How can an antibody grip a helical surface where acidic and basic side chains sit beside exposed leucines? It has to cover the greasy patches while giving nearby charges either a partner or access to water. This is the problem posed by our target, a bacterial Hpt domain-containing protein.

Target sequence: MSENDFDVVLEELTDRAVGKLLKADTYDASAFDALEDHIWKKAEGLQSETAISKQLLLAIRSATGAIRSRAEYLPAVRQQLHRANDFDVLLDRLIAGERRADRTPGIPRII

Starting antibody Fv: VH: QVQLQESGPGLVKPSETLSLTCTVSGFSISKQDFHWVRQAPGKGLEWLGVILSDGVTKYNTPFTSRLTISVDTSKNQFSLKLSSVTAADTAVYYCARLRFLSGLHWGQGTLVTVSS VL: EIVLTQSPDFQSVTPKEKVTITCRASQSVSIYLHWYQQKPDQSPKLLIKHASELQSGIPSRFSGSGSGTDFTLTINSLEAEDAATYYCQQHFGLYLTFGQGTKLEIK

Computed backbone of the complex, before any changes:
């Protein structure tokens, strides 16, 4: 019913992406893409919510943690560090009540 | 609901191969990661290894030369073979399913005794 | 390999007392540490997942805390049915590992 109910699909996608990285030292790009896509679909139902499930928060934090952990010694994962940042930004945007489409593809930033 | 059930001989002779099967009910085995864990009498839990959903196996270091984990999707089962056993391999053997967000879910365990 | 060391190995406790069990990891496991209860002739039963999340159906007298390398399982107001062996387990490293166990007995 609610996007904050236990999500079996999220569990499966987290196993395939995060679980595989931690247990086999393998970054599966399509699995991380599928995980991200699913979380963004859930964001559509979360815009009016004042709560985010611990399951969803754990999935996001696990993705960032696993990528950064394995990047320390696996060159193939180090090349994917930007994906850890993507999940950090994803969390910030979910907390802000955003959907994926709420930001226009970026104007270049000058710092 | 998912259930895991270990089966196999309760007695194995030294130097022979210990062979166990885990039968899974409630879902198809082909999409999941499965673990074997054992517990010697009066001792703690010892992780043996895993077969991942894509067929990749990882074994705990002491067992790399003796352990084989495999899957039979037609029977919805996965298996453990431990070769060249000794009395030190006497233990309760558990199969388990790890779900990253949910933790380990255990079978009931089966005692295997290694004795002449 | 990440070694988990529990303390104490054994404790005899009086009902209604507070019990604290610790688990120390040799390397950071972030929050990927779980607590299990095992009674004689039974498989381990999950109590706490991800350091602090109470598993559904587990009494609220159980709680967990910690992250990184230092973790605590707490039982508030111990009951007789809590006599068991308790294990911590991590799944952050390549291999799963368990603590050596903490046996609780009721006086």
């Amino acid at each position: 019913m609610s996007e904050n109910d236990f999500d079996v699909v999220l569990e499966e996608l987290t196993d395939r992406a995060v679980g595989k990285l931690l247990k086999a030292d393998t970054y599966d790009a399509s699995a991380f893409d599928a995980l991200e896509d699913h979380i963004w679909k859930k964001a559509e139902g979360l815009q009016s919510e004042t709560a985010i499930s611990k399951q969803l928060l754990l999935a996001i934090r696990s993705a960032t943690g696993a990528i950064r952990s394995r990047a320390e010694y696996l060159p193939a994962v180090r090349q994917q560090l930007h994906r850890a940042n993507d999940f950090d930004v994803l969390l910030d945007r979910l907390i802000a009540g955003e959907r994926r489409a709420d930001r226009t593809p970026g104007i270049p930033r000058i710092i | 609901q998912v259930q895991l059930q270990e089966s196999g001989p309760g007695l194995v002779k030294p130097s022979e191969t210990l062979s166990l099967t885990c039968t899974v009910s409630g879902f198809s085995i082909s999409k999941q990661d499965f673990h074997w864990v054992r517990q010697a009498p009066g001792k703690g839990l010892e992780w043996l290894g895993v077969i991942l959903s894509d067929g990749v196996t990882k074994y705990n270091t002491p067992f790399t030369s003796r352990l084989t984990i495999s899957v039979d999707t037609s029977k919805n089962q996965f298996s453990l073979k431990l070769s060249s056993v000794t009395a030190a391999d006497t233990a309760v053997y558990y199969c388990a399913r790890l779900r990253f967000l949910s933790g380990l879910h255990w079978g009931q365990g089966t005692l295997v005794t290694v004795s002449s | 390999e990440i070694v988990l060391t529990q303390s104490p190995d054994f404790q005899s406790v009086t009902p209604k007392e507070k019990v604290t069990i610790t688990c120390r990891a040799s390397q950071s496991v972030s929050i990927y540490l779980h607590w299990y209860q095992q009674k004689p002739d039974q498989s381990p039963k999950l109590l706490i997942k991800h350091a602090s999340e109470l598993q559904s159906g587990i009494p609220s007298r159980f709680s967990g805390s910690g992250s990184g390398t230092d973790f605590t399982l707490t039982i508030n107001s111990l009951e007789a049915e809590d006599a068991a062996t308790y294990y911590c387990q991590q799944h952050f490293g390549l291999y799963l590992t368990f603590g050596q166990g903490t046996k609780l007995e009721i006086k």

All structures and outcomes here are computed predictions, plausible but unverified by experiment. Numbering runs sequentially along each chain.

## Design 1: light-chain H91G and F92M

In CDR-L3, H91 grazes target L22 and K23, while F92 rests on target L22 and S69. In short, predicted binding is about the same, so we keep the starting design.

The pose shifts, but M92 still covers L22 and retains a backbone hydrogen bond to target R70, which may explain the tolerance.

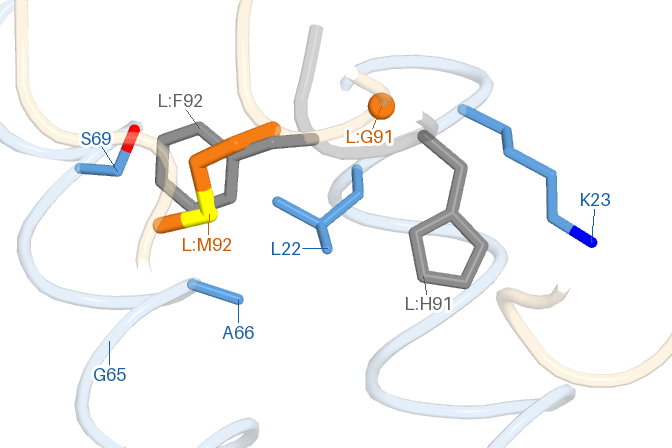
Light-chain H91G and F92M near target L22, K23 and S69, with old side chains gray, new ones orange and target residues blue. The close-ups each come from a single predicted structure, whose polar contacts are dashed; the description keeps to bonds found in a majority of the models.

## Design 2: light-chain F92Y and G93W

F92, lying against target L22 and S69, now changes with G93, which brushes target L22 and R70. The target is predicted to be bound about as well as before, and neither change is kept.

Y92 hydrogen-bonds to S69, and W93 meets target R70 and Y73. A lost salt bridge between heavy-chain R99 and target E11 may offset these gains.

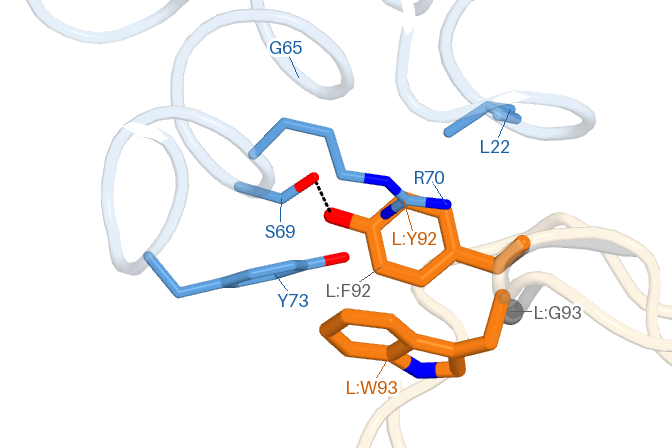
Light-chain F92Y and G93W near target L22, S69, R70 and Y73.

## Design 3: heavy-chain L98E

This CDR-H3 leucine only skims target D15 and K23. The L98E variant is predicted to bind more strongly and becomes the best design so far.

E98 hardly touches K23, but an acid plausibly suits that lysine's surroundings. The pose also shifts, bringing heavy-chain L52 against target K20 and A24.

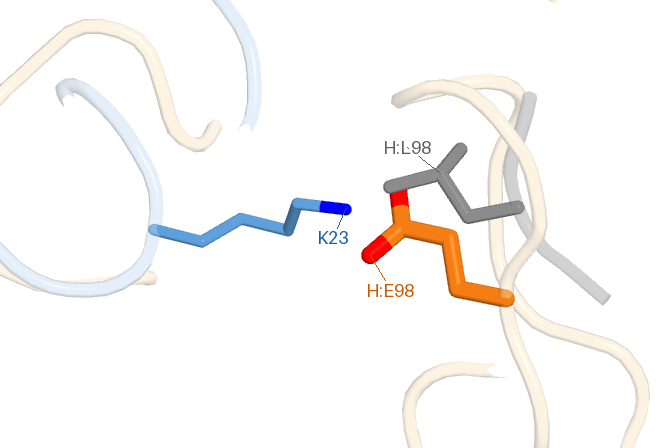
Heavy-chain L98E beside target K23.

## Design 4: heavy-chain V50E and D54R

In CDR-H2, V50 grazes target K23, and D54 forms a salt bridge with target K20. The predicted result is much worse binding, so we discard both changes.

No reliable pose emerges. Arginine may repel K20, but V50E could also contribute.

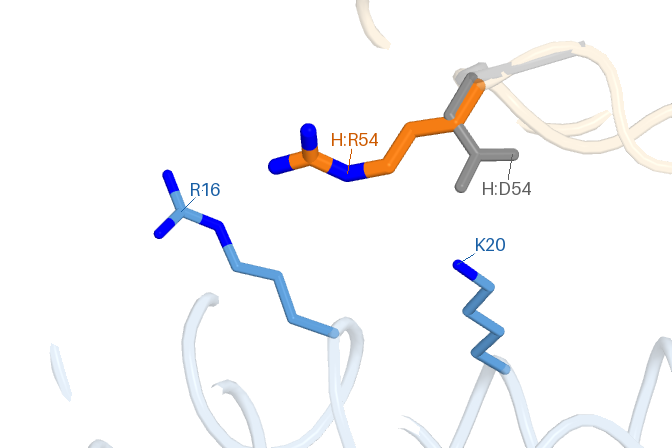
Heavy-chain D54R, laid onto the earlier pose, near target R16 and K20.

## Design 5: heavy-chain V56M, light-chain H91F

V56 in CDR-H2 lightly contacts target K20, A24 and T26, while H91 now leans on target K23. Predicted binding roughly matches that of the best design so far, which stays.

M56 settles against A24 and F91 keeps the K23 contact, apparently to little net advantage.

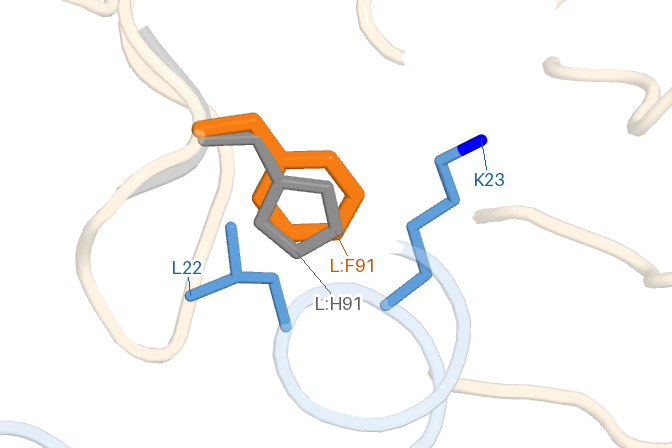
Light-chain H91F beside target L22 and K23.

## Design 6: heavy-chain V56D, light-chain G93N

V56 skims target K20, A24 and T26, and G93 now makes a backbone hydrogen bond to target R70. This variant is expected to bind less strongly and is dropped.

D56 finds no stable partner, N93 loses the hydrogen bond, and heavy-chain L52 leaves K20 and A24. Either change could be responsible.

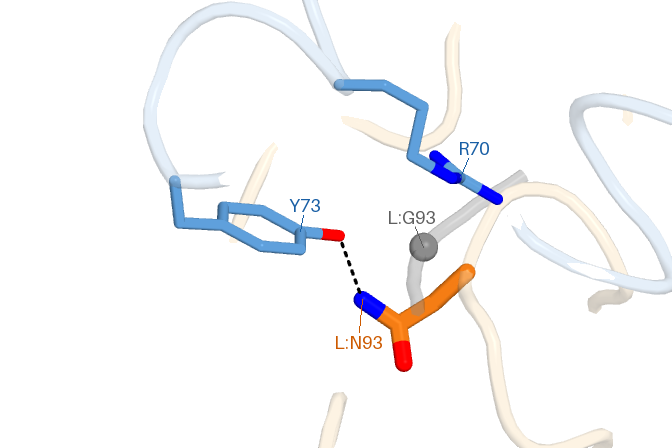
Light-chain G93N near target R70 and Y73.

## Design 7: heavy-chain F100H, light-chain L94D

F100 in CDR-H3 lies across target E11, E12 and D15, and L94 in CDR-L3 against target R70 and Y73. In brief, predicted binding is much worse, and we keep neither change.

H100 retains the same neighbors. D94 hydrogen-bonds to Y73 but approaches target D25. Repulsion between these acids, loss of the phenyl ring, or both may be costly.

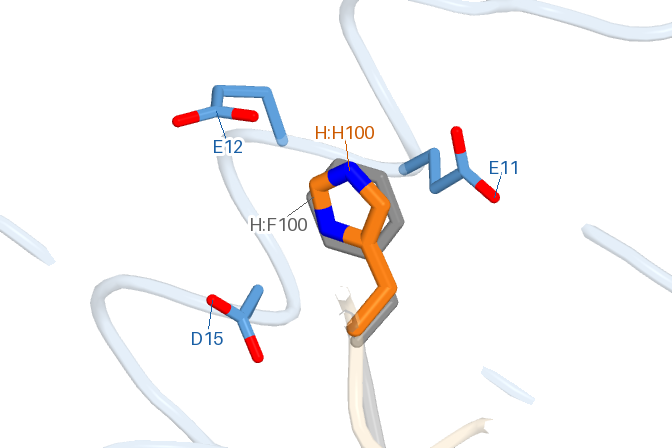
Heavy-chain F100H beside target E11, E12 and D15.

## Design 8: light-chain I31F and G93D

I31 in CDR-L1 touches target L58, and G93 has its backbone bond to target R70. Following these changes, the target is predicted to be bound better, so both carry forward.

F31 may cover L58 more fully. D93 gives up the hydrogen bond, though its charge could complement R70. Heavy-chain R99 also gains a salt bridge to target E12. We cannot credit either change alone.

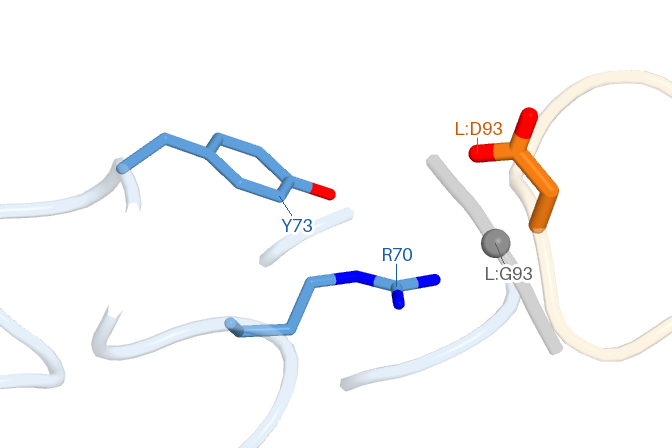
Light-chain G93D near target R70 and Y73.

## Design 9: heavy-chain F100L

F100, still spanning target E11, E12 and D15, now changes alone. The F100L variant is predicted to bind far less strongly, so phenylalanine stays.

Leucine reaches E11 and D15 but loses E12. Even acidic side chains have nonpolar carbon stems, and a broad, flat ring may cover them better.

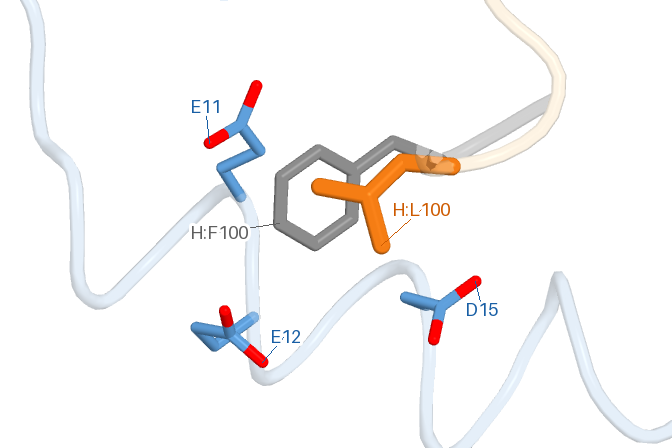
Heavy-chain F100L beside target E11, E12 and D15.

## Design 10: heavy-chain R99K, light-chain H91Q

R99 in CDR-H3 pairs with target E12, while H91 now lacks a consistent contact. The short version is better predicted binding, and we adopt both changes.

K99 forms a salt bridge with target D15, and heavy-chain F100 gains a backbone hydrogen bond to the same aspartate. Q91 brushes target L22 and K23. The shorter lysine may seat the loop better, though its effect is not isolated.

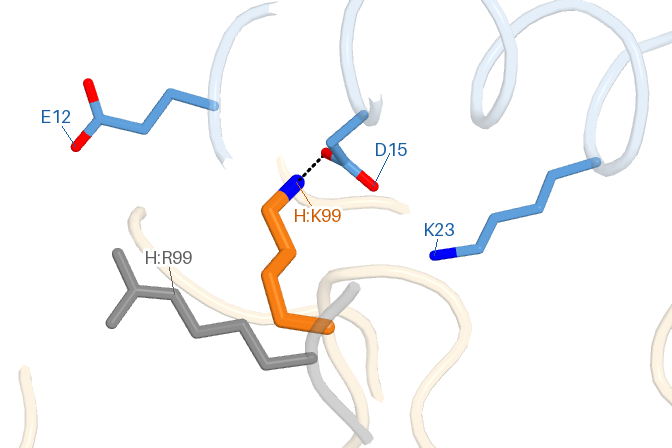
Heavy-chain R99K near target E12, D15 and K23.

## Design 11: heavy-chain F100N, light-chain L94I

F100 covers target E11, E12 and D15, while L94 now rests on target K23, A24 and D25. The target is expected to be bound less well than by the best design so far, so both changes go.

I94 preserves its contacts. N100 hydrogen-bonds to E11 but loses E12 and the backbone bond to D15, and heavy-chain K99 loses its salt bridge. These losses tentatively implicate F100N.

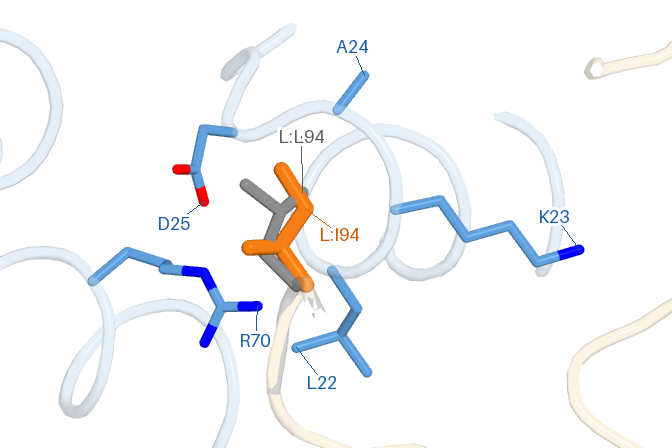
Light-chain L94I near target K23, A24 and D25.

## Design 12: light-chain F31W and Y32K

In CDR-L1, F31 contacts target L58, while Y32 lies against target L22 and hydrogen-bonds to target S62. This variant is predicted to bind much less strongly and is set aside.

Its pose is too uncertain to read. Tryptophan might crowd the site, or lysine might bury an unpaired charge.

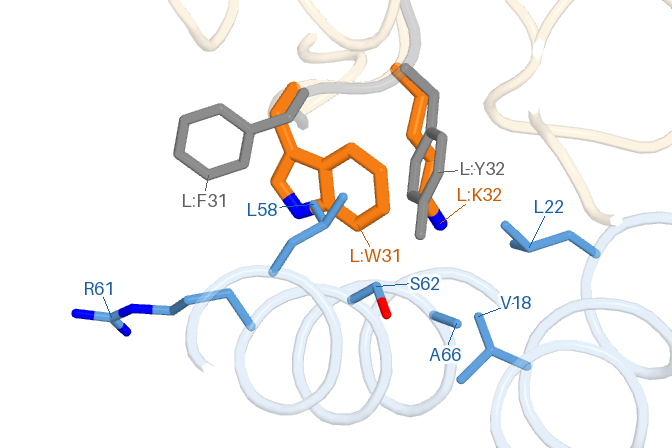
Light-chain F31W and Y32K, laid onto the earlier pose, near target L22, L58 and S62.

## Design 13: heavy-chain K58V, light-chain S30N

K58 in CDR-H2 sits against target A24, and S30 in CDR-L1 has no regular partner. Computed binding improves, and both changes carry forward.

N30 hydrogen-bonds to the backbone of target R61, perhaps because asparagine reaches farther than serine. V58 only grazes target K23 and A24, while heavy-chain D54 regains its salt bridge with target K20. Either change may help.

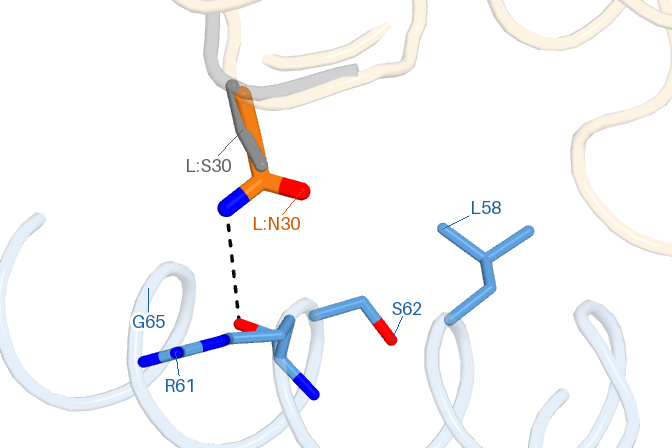
Light-chain S30N near target L58, R61 and S62.

## Design 14: light-chain Y32W

Y32 touches target L22 and hydrogen-bonds to target S62. Following Y32W, the target is predicted to be bound less well, so tyrosine stays.

Tryptophan adds contact with target L58 but loses the S62 bond. The polar links to target D15 and R61 also disappear, suggesting that the larger ring disturbs the wider fit.

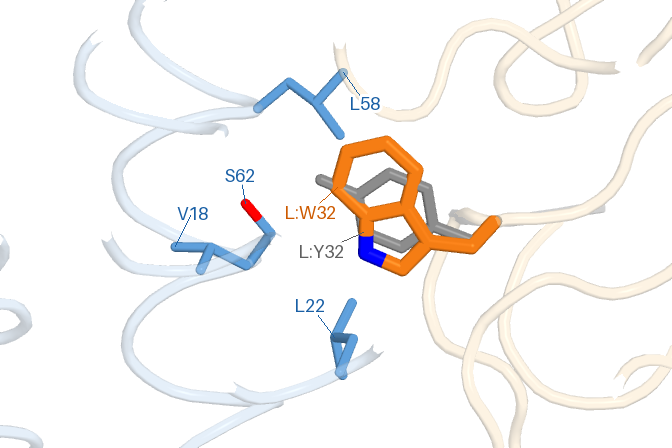
Light-chain Y32W among target V18, L22, L58 and S62.

## Design 15: light-chain H50V

H50 in CDR-L2 rests against target L58. The H50V variant is expected to bind less strongly, and we retain histidine.

Valine makes no lasting contact, presumably because it is too short. Heavy-chain L101 also loses its contact with target V18.

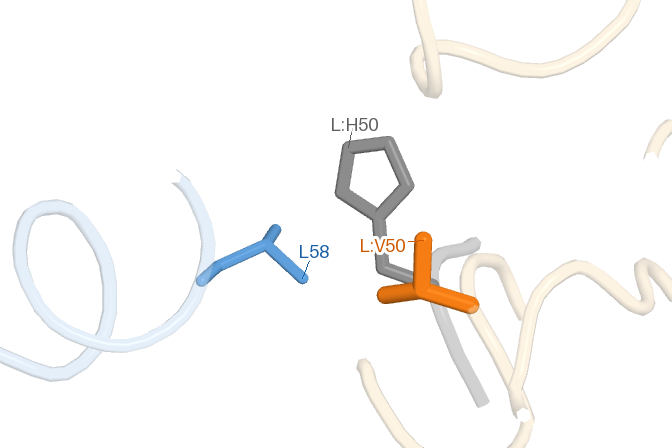
Light-chain H50V near target L58.

## What this target wants

Design 13 is the best overall, with far better predicted binding than the start. It carries heavy-chain K58V, L98E and R99K, and light-chain S30N, I31F, H91Q and G93D.

Final sequence: VH: QVQLQESGPGLVKPSETLSLTCTVSGFSISKQDFHWVRQAPGKGLEWLGVILSDGVTVYNTPFTSRLTISVDTSKNQFSLKLSSVTAADTAVYYCAREKFLSGLHWGQGTLVTVSS VL: EIVLTQSPDFQSVTPKEKVTITCRASQSVNFYLHWYQQKPDQSPKLLIKHASELQSGIPSRFSGSGSGTDFTLTINSLEAEDAATYYCQQQFDLYLTFGQGTKLEIK

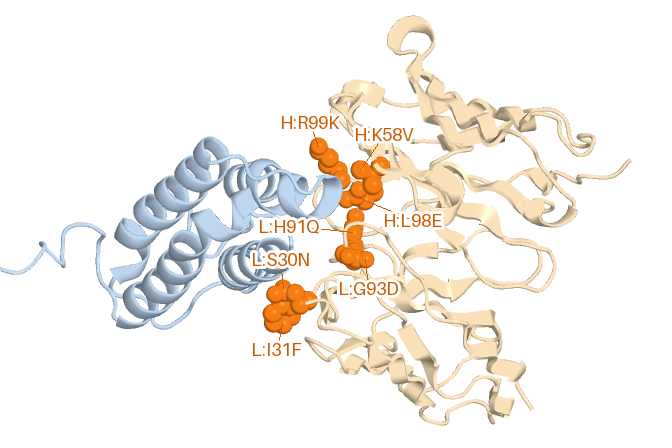
The final complex, with the target pale blue, the binder pale orange and side chains that differ from the start as orange spheres.

On the heavy chain, the predictions favor matched charges: D33 and E98 facing target K23, D54 facing target K20, and K99 facing target D15. They also favor phenylalanine at heavy-chain position 100, across target E11, E12 and D15, with heavy-chain L101 covering target V18 and L22.

On the light chain, they favor rings of suitable size: F31 and H50 on target L58, and Y32 and F92 on target L22. Position 92 appears to tolerate methionine or tyrosine too. Hydrogen bonds from light-chain N30, Y32 and F92 involve target R61, S62 and R70, respectively, while nonpolar light-chain L94 lies along target K23, A24 and D25.

Single changes argue against leucine at heavy-chain 100, tryptophan at light-chain 32 and valine at light-chain 50. Paired changes warn, less conclusively, against a positive charge beside target K20, an acid beside target D25, and lysine in place of light-chain Y32.